Side-chain recognition between a helical minibinder and a Streptomyces polyketide synthase protein

The target is a phosphopantetheine-binding domain-containing protein of a Streptomyces polyketide synthase.

Target sequence: MTVDQAVLDWLNTDPDWDLPETTTDGPLAADVTAPSAATLASASQAEREEIMFEYARAEVARSVGLSPAALDTERTLVSVGVGSMLGCELQYRLRDALGVAPELKEILMAKDTHALAGMLLAQLGYGG

Starting design: SSQLELLEEIRSSLSEEEAEEFLRDLRRMVRRYAGDDEEAIAKMFRDLKELFYQYLDYLREQRR

Folding the sequences together gives this model.
């Protein structure tokens, strides 16, 4: 698979370092490890809900530069700071890690972190 | 190419300011997750077209 040379040139155009640093994103905070398929398959449904909630909390917190403990998990993702582009990144990471992800709109409109975790479990076949 | 077409479509589908912001963030995202690996860049661009349309749909429904 080849990449268009114009796209490669675009990737090198207007580097981020020419702009004021507006990010503290450095390397993504903490390695956030998605639950494995084996772990989820062997868990009870209550354990799946807890495991996925903790993963979702860590991913949302990472998106907005917070520790998981600092994240208000009872607010919508938009209200805690997951804007549309951070939502795009989050969707990409979820799909890469789990093989599934909700659509962007569903992520941004999720009522709370538990709702996001529930959507992930449902897509993996553990919906209730 | 479909990759270049996506970039052009982004610029034509958004205001100049929105496109600059989205493209800047998209470039950072591609660099972060694909780096210099052309195969990974190409793979990522296949996913980004669908993602861009979801972004447009969200903007149309939620923001003014």
């Amino acid at each position: 698979m080849t990449v268009d040379q114009a796209v490669l040139d675009w990737l090198n155009t207007d580097p981020d370092w020419d702009l004021p640093e507006t990010t503290t994103d450095g390397p993504l905070a903490a390695d956030v490890t998605a639950p494995s398929a084996a772990t989820l398959a062997s868990a009870s449904q209550a354990e799946r809900e807890e495991i996925m909630f903790e993963y979702a909390r860590a991913e949302v917190a990472r998106s907005v530069g917070l520790s998981p403990a600092a994240l208000d998990t009872e607010r919508t993702l938009v209200s805690v700071g997951v804007g549309s582009m951070l939502g795009c990144e989050l969707q990409y990471r979820l799909r890469d890690a789990l093989g599934v992800a909700p659509e962007l709109k569903e992520i941004l409109m999720a009522k709370d972190t538990h709702a996001l975790a529930g959507m992930l479990l449902a897509q993996l076949g553990y919906g209730g | 190419s479909s990759q270049l077409e996506l970039l052009e479509e982004i610029r034509s589908s958004l205001s100049e300011e929105e496109a600059e912001e989205f493209l800047r963030d998209l470039r950072r995202m591609v660099r972060r997750y694909a780096g210099d690996d052309e195969e990974a860049i190409a793979k990522m661009f296949r996913d980004l077209k669908e993602l861009f349309y979801q972004y447009l749909d969200y903007l149309r429904e939620q923001r003014r």

The 64-residue binder has three helices. Helix 1 lies near the target's A6 and W10, helix 2 spans its W10, L11, M85 and Y92, and helix 3 runs from its V3 past Y92 and C88 to K105 and L108. Every structure and outcome here comes from computer prediction, with no laboratory measurement behind it. Substitutions are always in the binder, and each variant is built on and compared with the running best, initially the starting design.

1. Q54M, in helix 3, lowers predicted affinity. The binder's glutamine hydrogen-bonds to the target's Q91 and the backbone of L104, and rests against E103. Methionine has a similar reach but lacks the amide, which probably matters here, although the variant cannot be placed reliably enough to read its contacts.

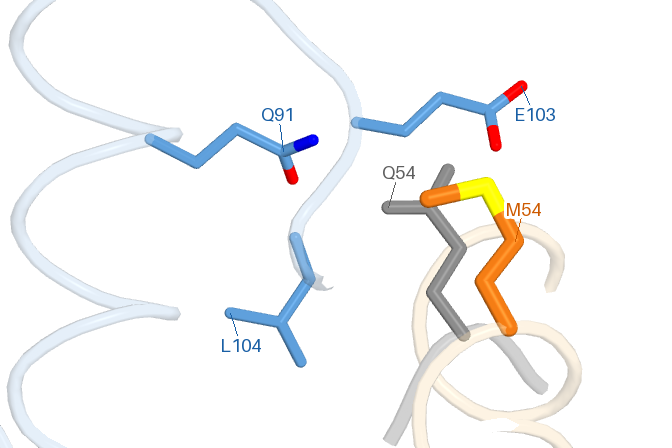
Q54M near the target's Q91, E103 and L104, with the variant overlaid on the earlier pose, the old side chain gray, the new one orange and target residues blue. Here and below, any dashes link polar atoms that lie close in one sampled model; the text goes by what most predictions agree on, which may be fewer bonds.

2. With M29Y/Y55H, the design is less likely to bind, by the model. M29 in helix 2 lies against the target's M85, E89 and Y92, and Y55 in helix 3 against its S84 and L104. A rigid ring may crowd the first site, or a smaller, more polar one underfill the second, but the pose is too uncertain to say.

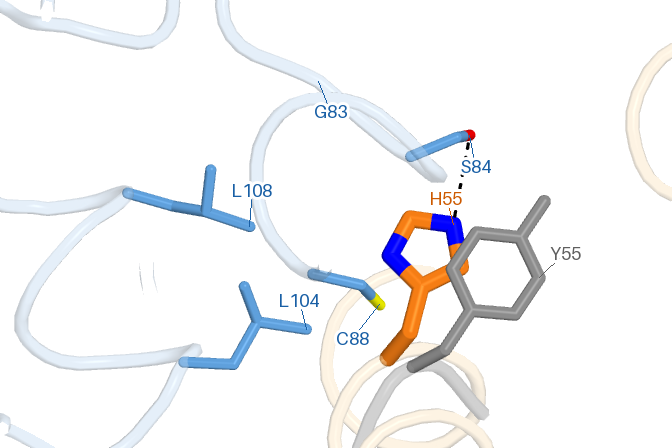
Y55H with the target's G83, S84, C88, L104 and L108.

3. D25T, in helix 2, brings a large predicted gain and becomes the running best. Both side chains touch the target's M85, which the binder's E21 and Y55 now reach too. Threonine plausibly helps by removing a negative charge beside a nonpolar methionine and near the target's acidic E89.

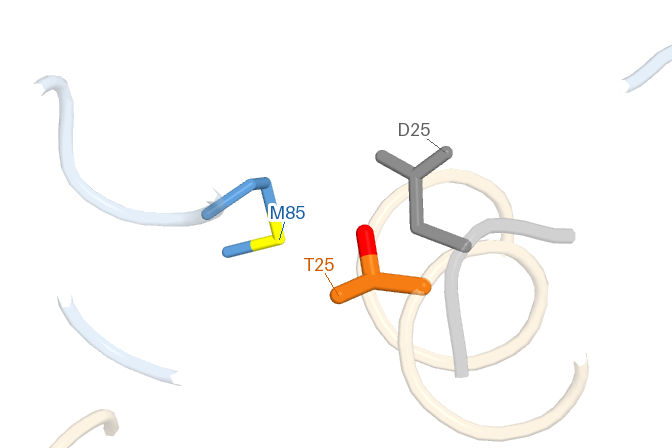
D25T beside the target's M85.

4. For R28H/Y58E, predicted affinity falls sharply. In helix 2, R28 forms a salt bridge with the target's E89, whereas histidine only grazes W17. In helix 3, Y58 lies against the target's K105 and L108, and its replacement puts a carboxylate against L104 and L108. The lost ion pair and the charge among leucines could each contribute.

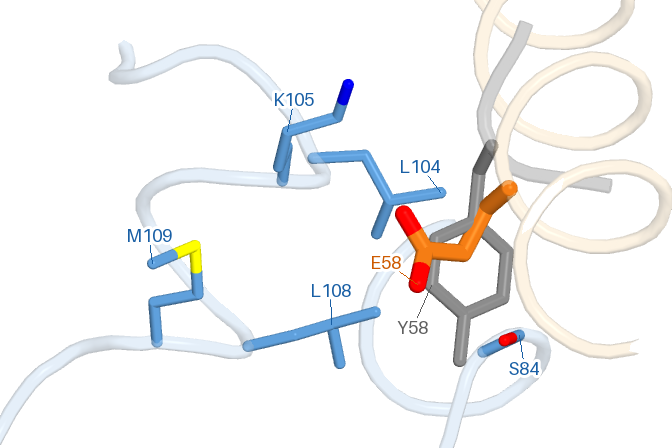
Y58E with the target's S84, L104, K105, L108 and M109.

5. E16P leaves predicted affinity essentially unchanged, and the running best stays. Neither residue at this helix 2 position makes lasting contact with the target. Proline often disrupts helices, but is probably tolerated so near the start of one.

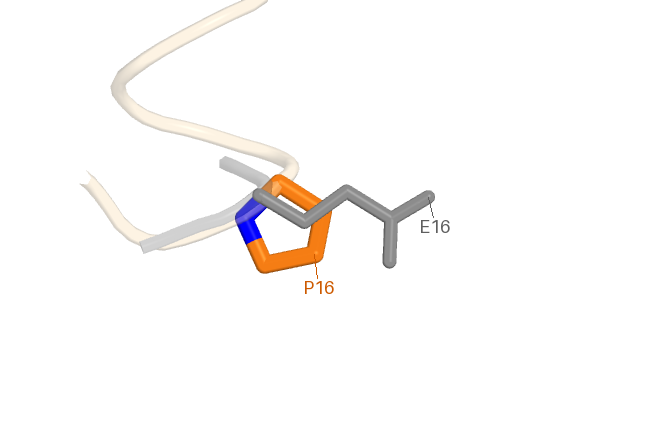
E16P, with no target residue close enough to draw.

6. T25V, in helix 2, gives a predicted loss. Valine trades threonine's hydroxyl for a methyl and still touches the target's M85, while the binder's R31 loses a hydrogen bond to the backbone of the target's L11. The local contacts do not explain the result.

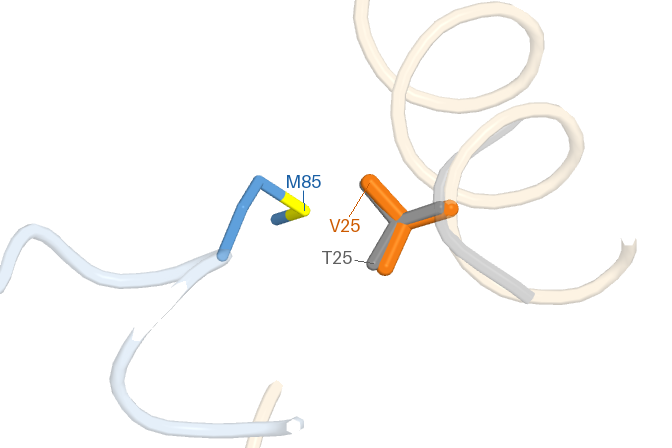
T25V beside the target's M85.

7. R27V/R32H, both in helix 2, make binding less likely in the model. Valine keeps R27's contacts with the target's W10 and L11. Histidine gives up R32's salt bridges to the target's E21 and E89, instead touching L28 and hydrogen-bonding to its backbone. Losing positive charge near these acids is a plausible cause, though neither substitution is tested alone.

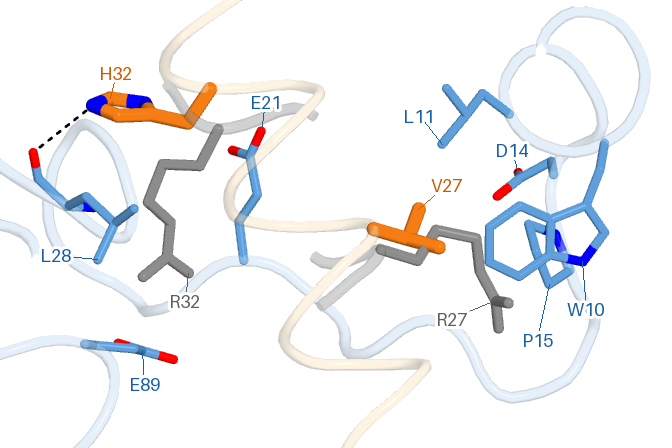
R27V/R32H with the target's W10, L11, D14, P15, E21, L28 and E89.

8. Predicted affinity falls with L7W/L51N. Tryptophan in helix 1 adds the target's V7 to leucine's contact with W10. In helix 3, L51 rests on the target's C88 and Q91, while asparagine touches C88 and L104 and hydrogen-bonds to Q91. The binder's E21 and F22 also leave the target's M85. The new bond may not repay the cost of shielding an amide from water, or the bulky tryptophan may shift the fit.

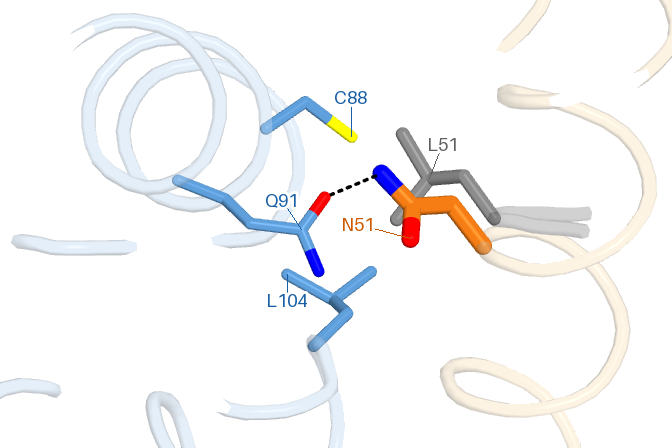
L51N with the target's C88, Q91 and L104.

9. R11K/E21L produces a predicted loss. R11 in helix 1 only brushes the target's W10, and lysine has no persistent partner. Leucine in helix 2 touches the target's M85, as glutamate does. The binder's Y33 loses its hydrogen bond to the target's E89, but the substituted positions offer no clear explanation.

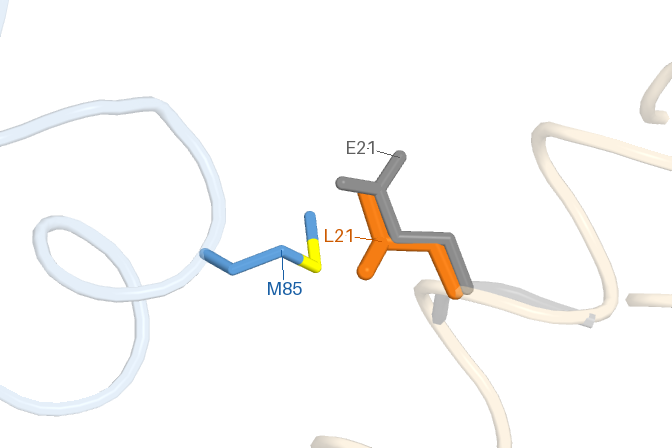
E21L beside the target's M85.

10. With L51I/D57E, both in helix 3, predicted affinity rises, and this pair is carried forward. Isoleucine keeps the target's C88 and exchanges Q91 for Y92, while the binder's Y55 also reaches C88. Neither acid at position 57 holds a steady contact in this comparison. A better nonpolar fit around C88 is a reasonable inference, but the substitutions are not separated.

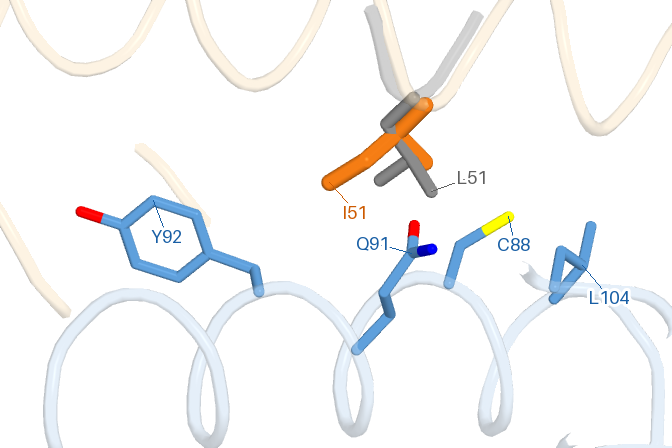
L51I with the target's C88, Q91, Y92 and L104.

11. T25V/M29L, in helix 2, is less likely to bind, by the model. Valine touches the target's E89 as well as M85, and leucine keeps methionine's contacts with E89 and Y92. The binder's R32 and Y33 both lose their polar bonds to E89. Since T25V alone was already unfavorable, leucine's share is unclear.

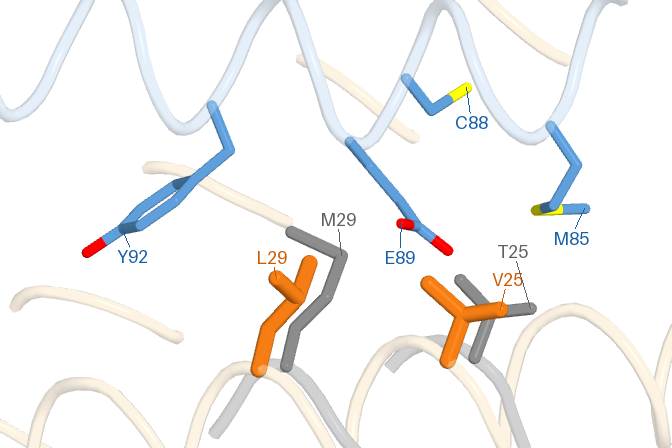
T25V/M29L with the target's M85, C88, E89 and Y92.

12. L4I/M44R causes a large predicted loss. In helix 1, the change to isoleucine shifts contact from the target's A6 to D4 and V7. In helix 3, arginine keeps methionine's contact with the target's Y92, adding a hydrogen bond to it and a salt bridge to D96, while the binder's R32 and Y33 again release the target's E89. A long, charged side chain may fit poorly beside Y92 despite its new bonds, though isoleucine could also be responsible.

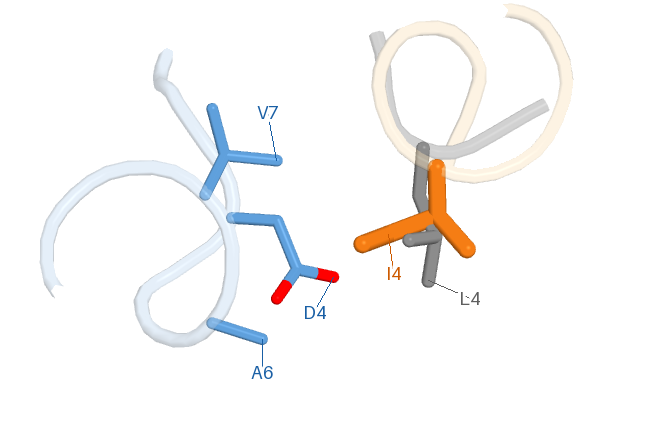
L4I with the target's D4, A6 and V7.

13. Under Y33R/I41V, predicted affinity falls. Y33 in helix 2 hydrogen-bonds to the target's E89 and R93 and lies against both, as well as Y92. Arginine retains only Y92 and adds a salt bridge to D96. Valine in helix 3 keeps isoleucine's contacts with the target's V3 and L11 using a smaller side chain. Losing the broad tyrosine ring may be the greater cost, but that is untested.

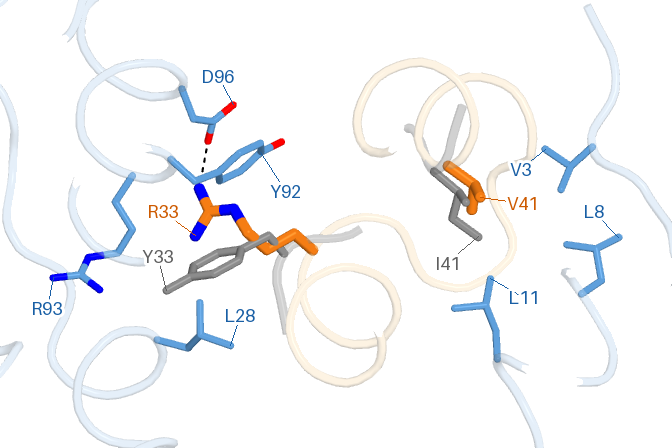
Y33R/I41V with the target's V3, L8, L11, L28, Y92, R93 and D96.

14. T25V/M44A yields a predicted gain and becomes the running best. Valine in helix 2 touches the target's M85 and E89, and alanine in helix 3 still meets its Y92. The binder's L4, F22 and Y33 gain contacts with the target's V7, C88 and D96, respectively. Because T25V fared poorly before, a small residue at 44 may be what lets the helices settle, although M44A is never tried alone. R32 and Y33 lose their bonds to the target's E89 here too, so that change cannot by itself account for earlier losses.

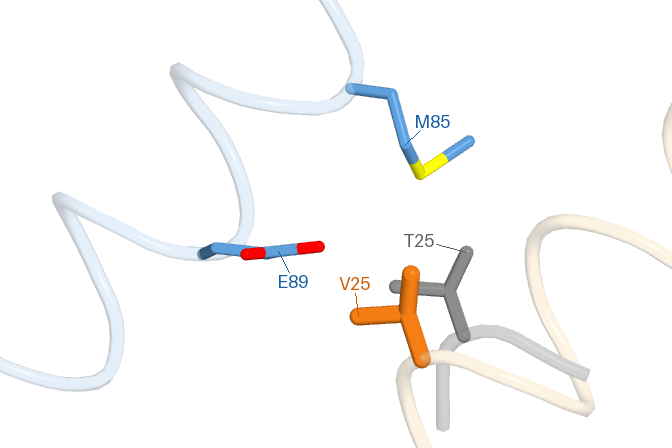
T25V with the target's M85 and E89.

15. F22Y/V25R, in helix 2, makes little difference to predicted affinity and is not kept. Tyrosine preserves phenylalanine's contacts with the target's M85 and C88. Arginine keeps valine's contacts and adds a salt bridge to the target's E89. Position 25 apparently has room for a positive charge, with no net benefit in this pairing.

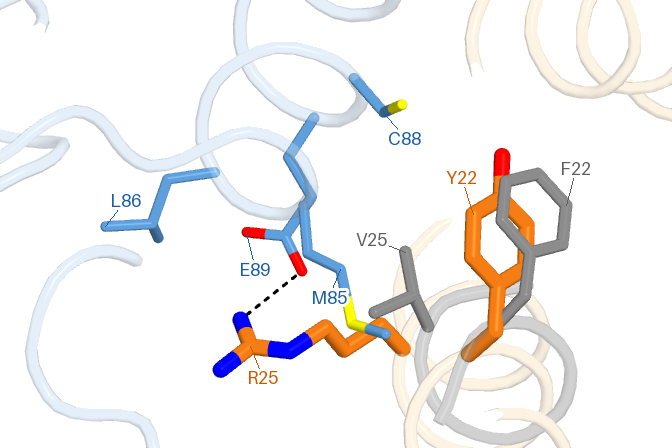
F22Y/V25R with the target's M85, L86, C88 and E89.

16. Reversing a helix 3 charge with D47K gives a predicted loss. Both residues touch the target's Y92 and R95, but aspartate forms a salt bridge with R95 and lysine with D96. Farther along, the binder's E57 loses the salt bridge it has by now formed with the target's K105. An acid seems better suited here, since lysine places like charge beside R95.

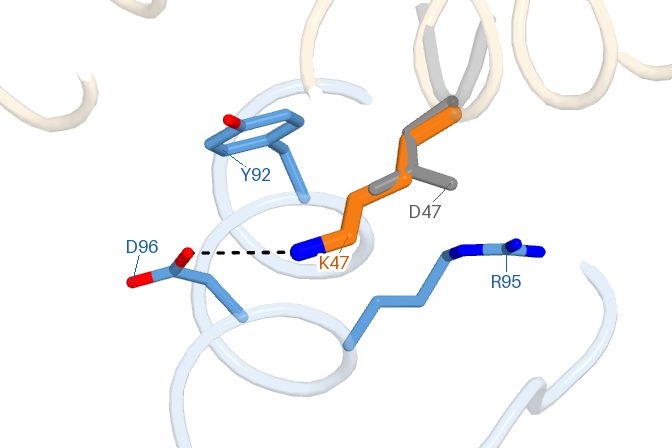
D47K with the target's Y92, R95 and D96.

17. After E39K/Y58A, both in helix 3, predicted affinity holds about level, and the running best stays. Either residue at 39 only skims the target's T2. Y58 rests on the target's S84 and L108, whereas alanine makes faint contact with these and L104. The binder's E57 and E61 lose their salt bridges to the target's K105, while its Q62 gains a hydrogen bond to the target's S84. The ring at 58 appears dispensable, at least in this combination.

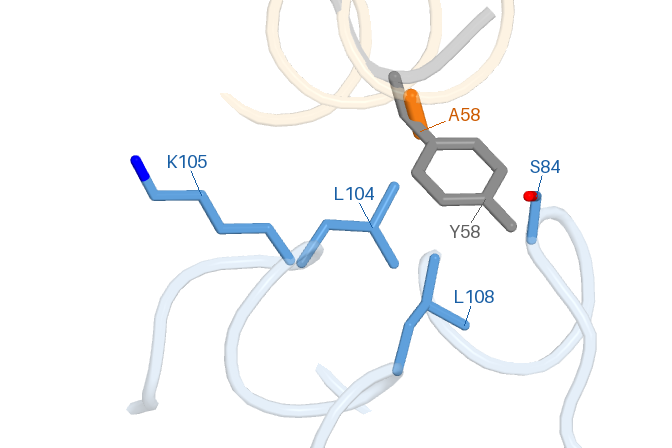
Y58A with the target's S84, L104, K105 and L108.

The best design overall is variant 14, which carries D25V/M44A/L51I/D57E relative to the start. It has a confidently modelled interface and a large predicted gain over the starting design.

Final design: SSQLELLEEIRSSLSEEEAEEFLRVLRRMVRRYAGDDEEAIAKAFRDLKEIFYQYLEYLREQRR

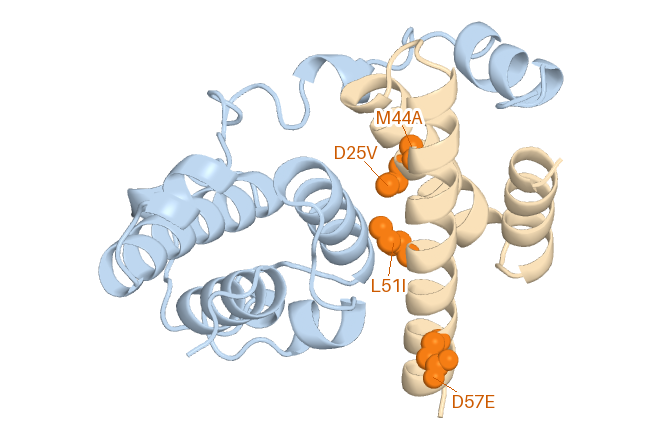
The final complex, with the target pale blue, the binder pale orange and side chains that differ from the start as orange spheres.

The predictions favor a largely nonpolar interface bordered by matched polar groups. The binder's L7, L23, L26, V30, I41 and F45 cover the target's V3, V7, W10 and L11, although most of these positions are never varied. Its F22, V25, M29, I51 and Y55 cover the target's M85, C88 and Y92.

The clearest single-substitution lessons are to avoid aspartate at binder position 25 beside the target's M85, to keep glutamine at 54 for the target's Q91 and L104 backbone, and to keep an acid at 47 facing its R95. At 25, threonine beats valine when compared alone, and valine is kept only in company with alanine at 44.

Paired substitutions suggest, less firmly, a small side chain at 44, a branched nonpolar one at 51, tyrosine at 33 and 55, and arginine at 28 and 32 near the target's acids. They caution against arginine at 44, asparagine at 51 and glutamate at 58. An added salt bridge is not enough in itself, since no variant whose new side chain reaches for the target's D96 or E89 in this way improves predicted affinity.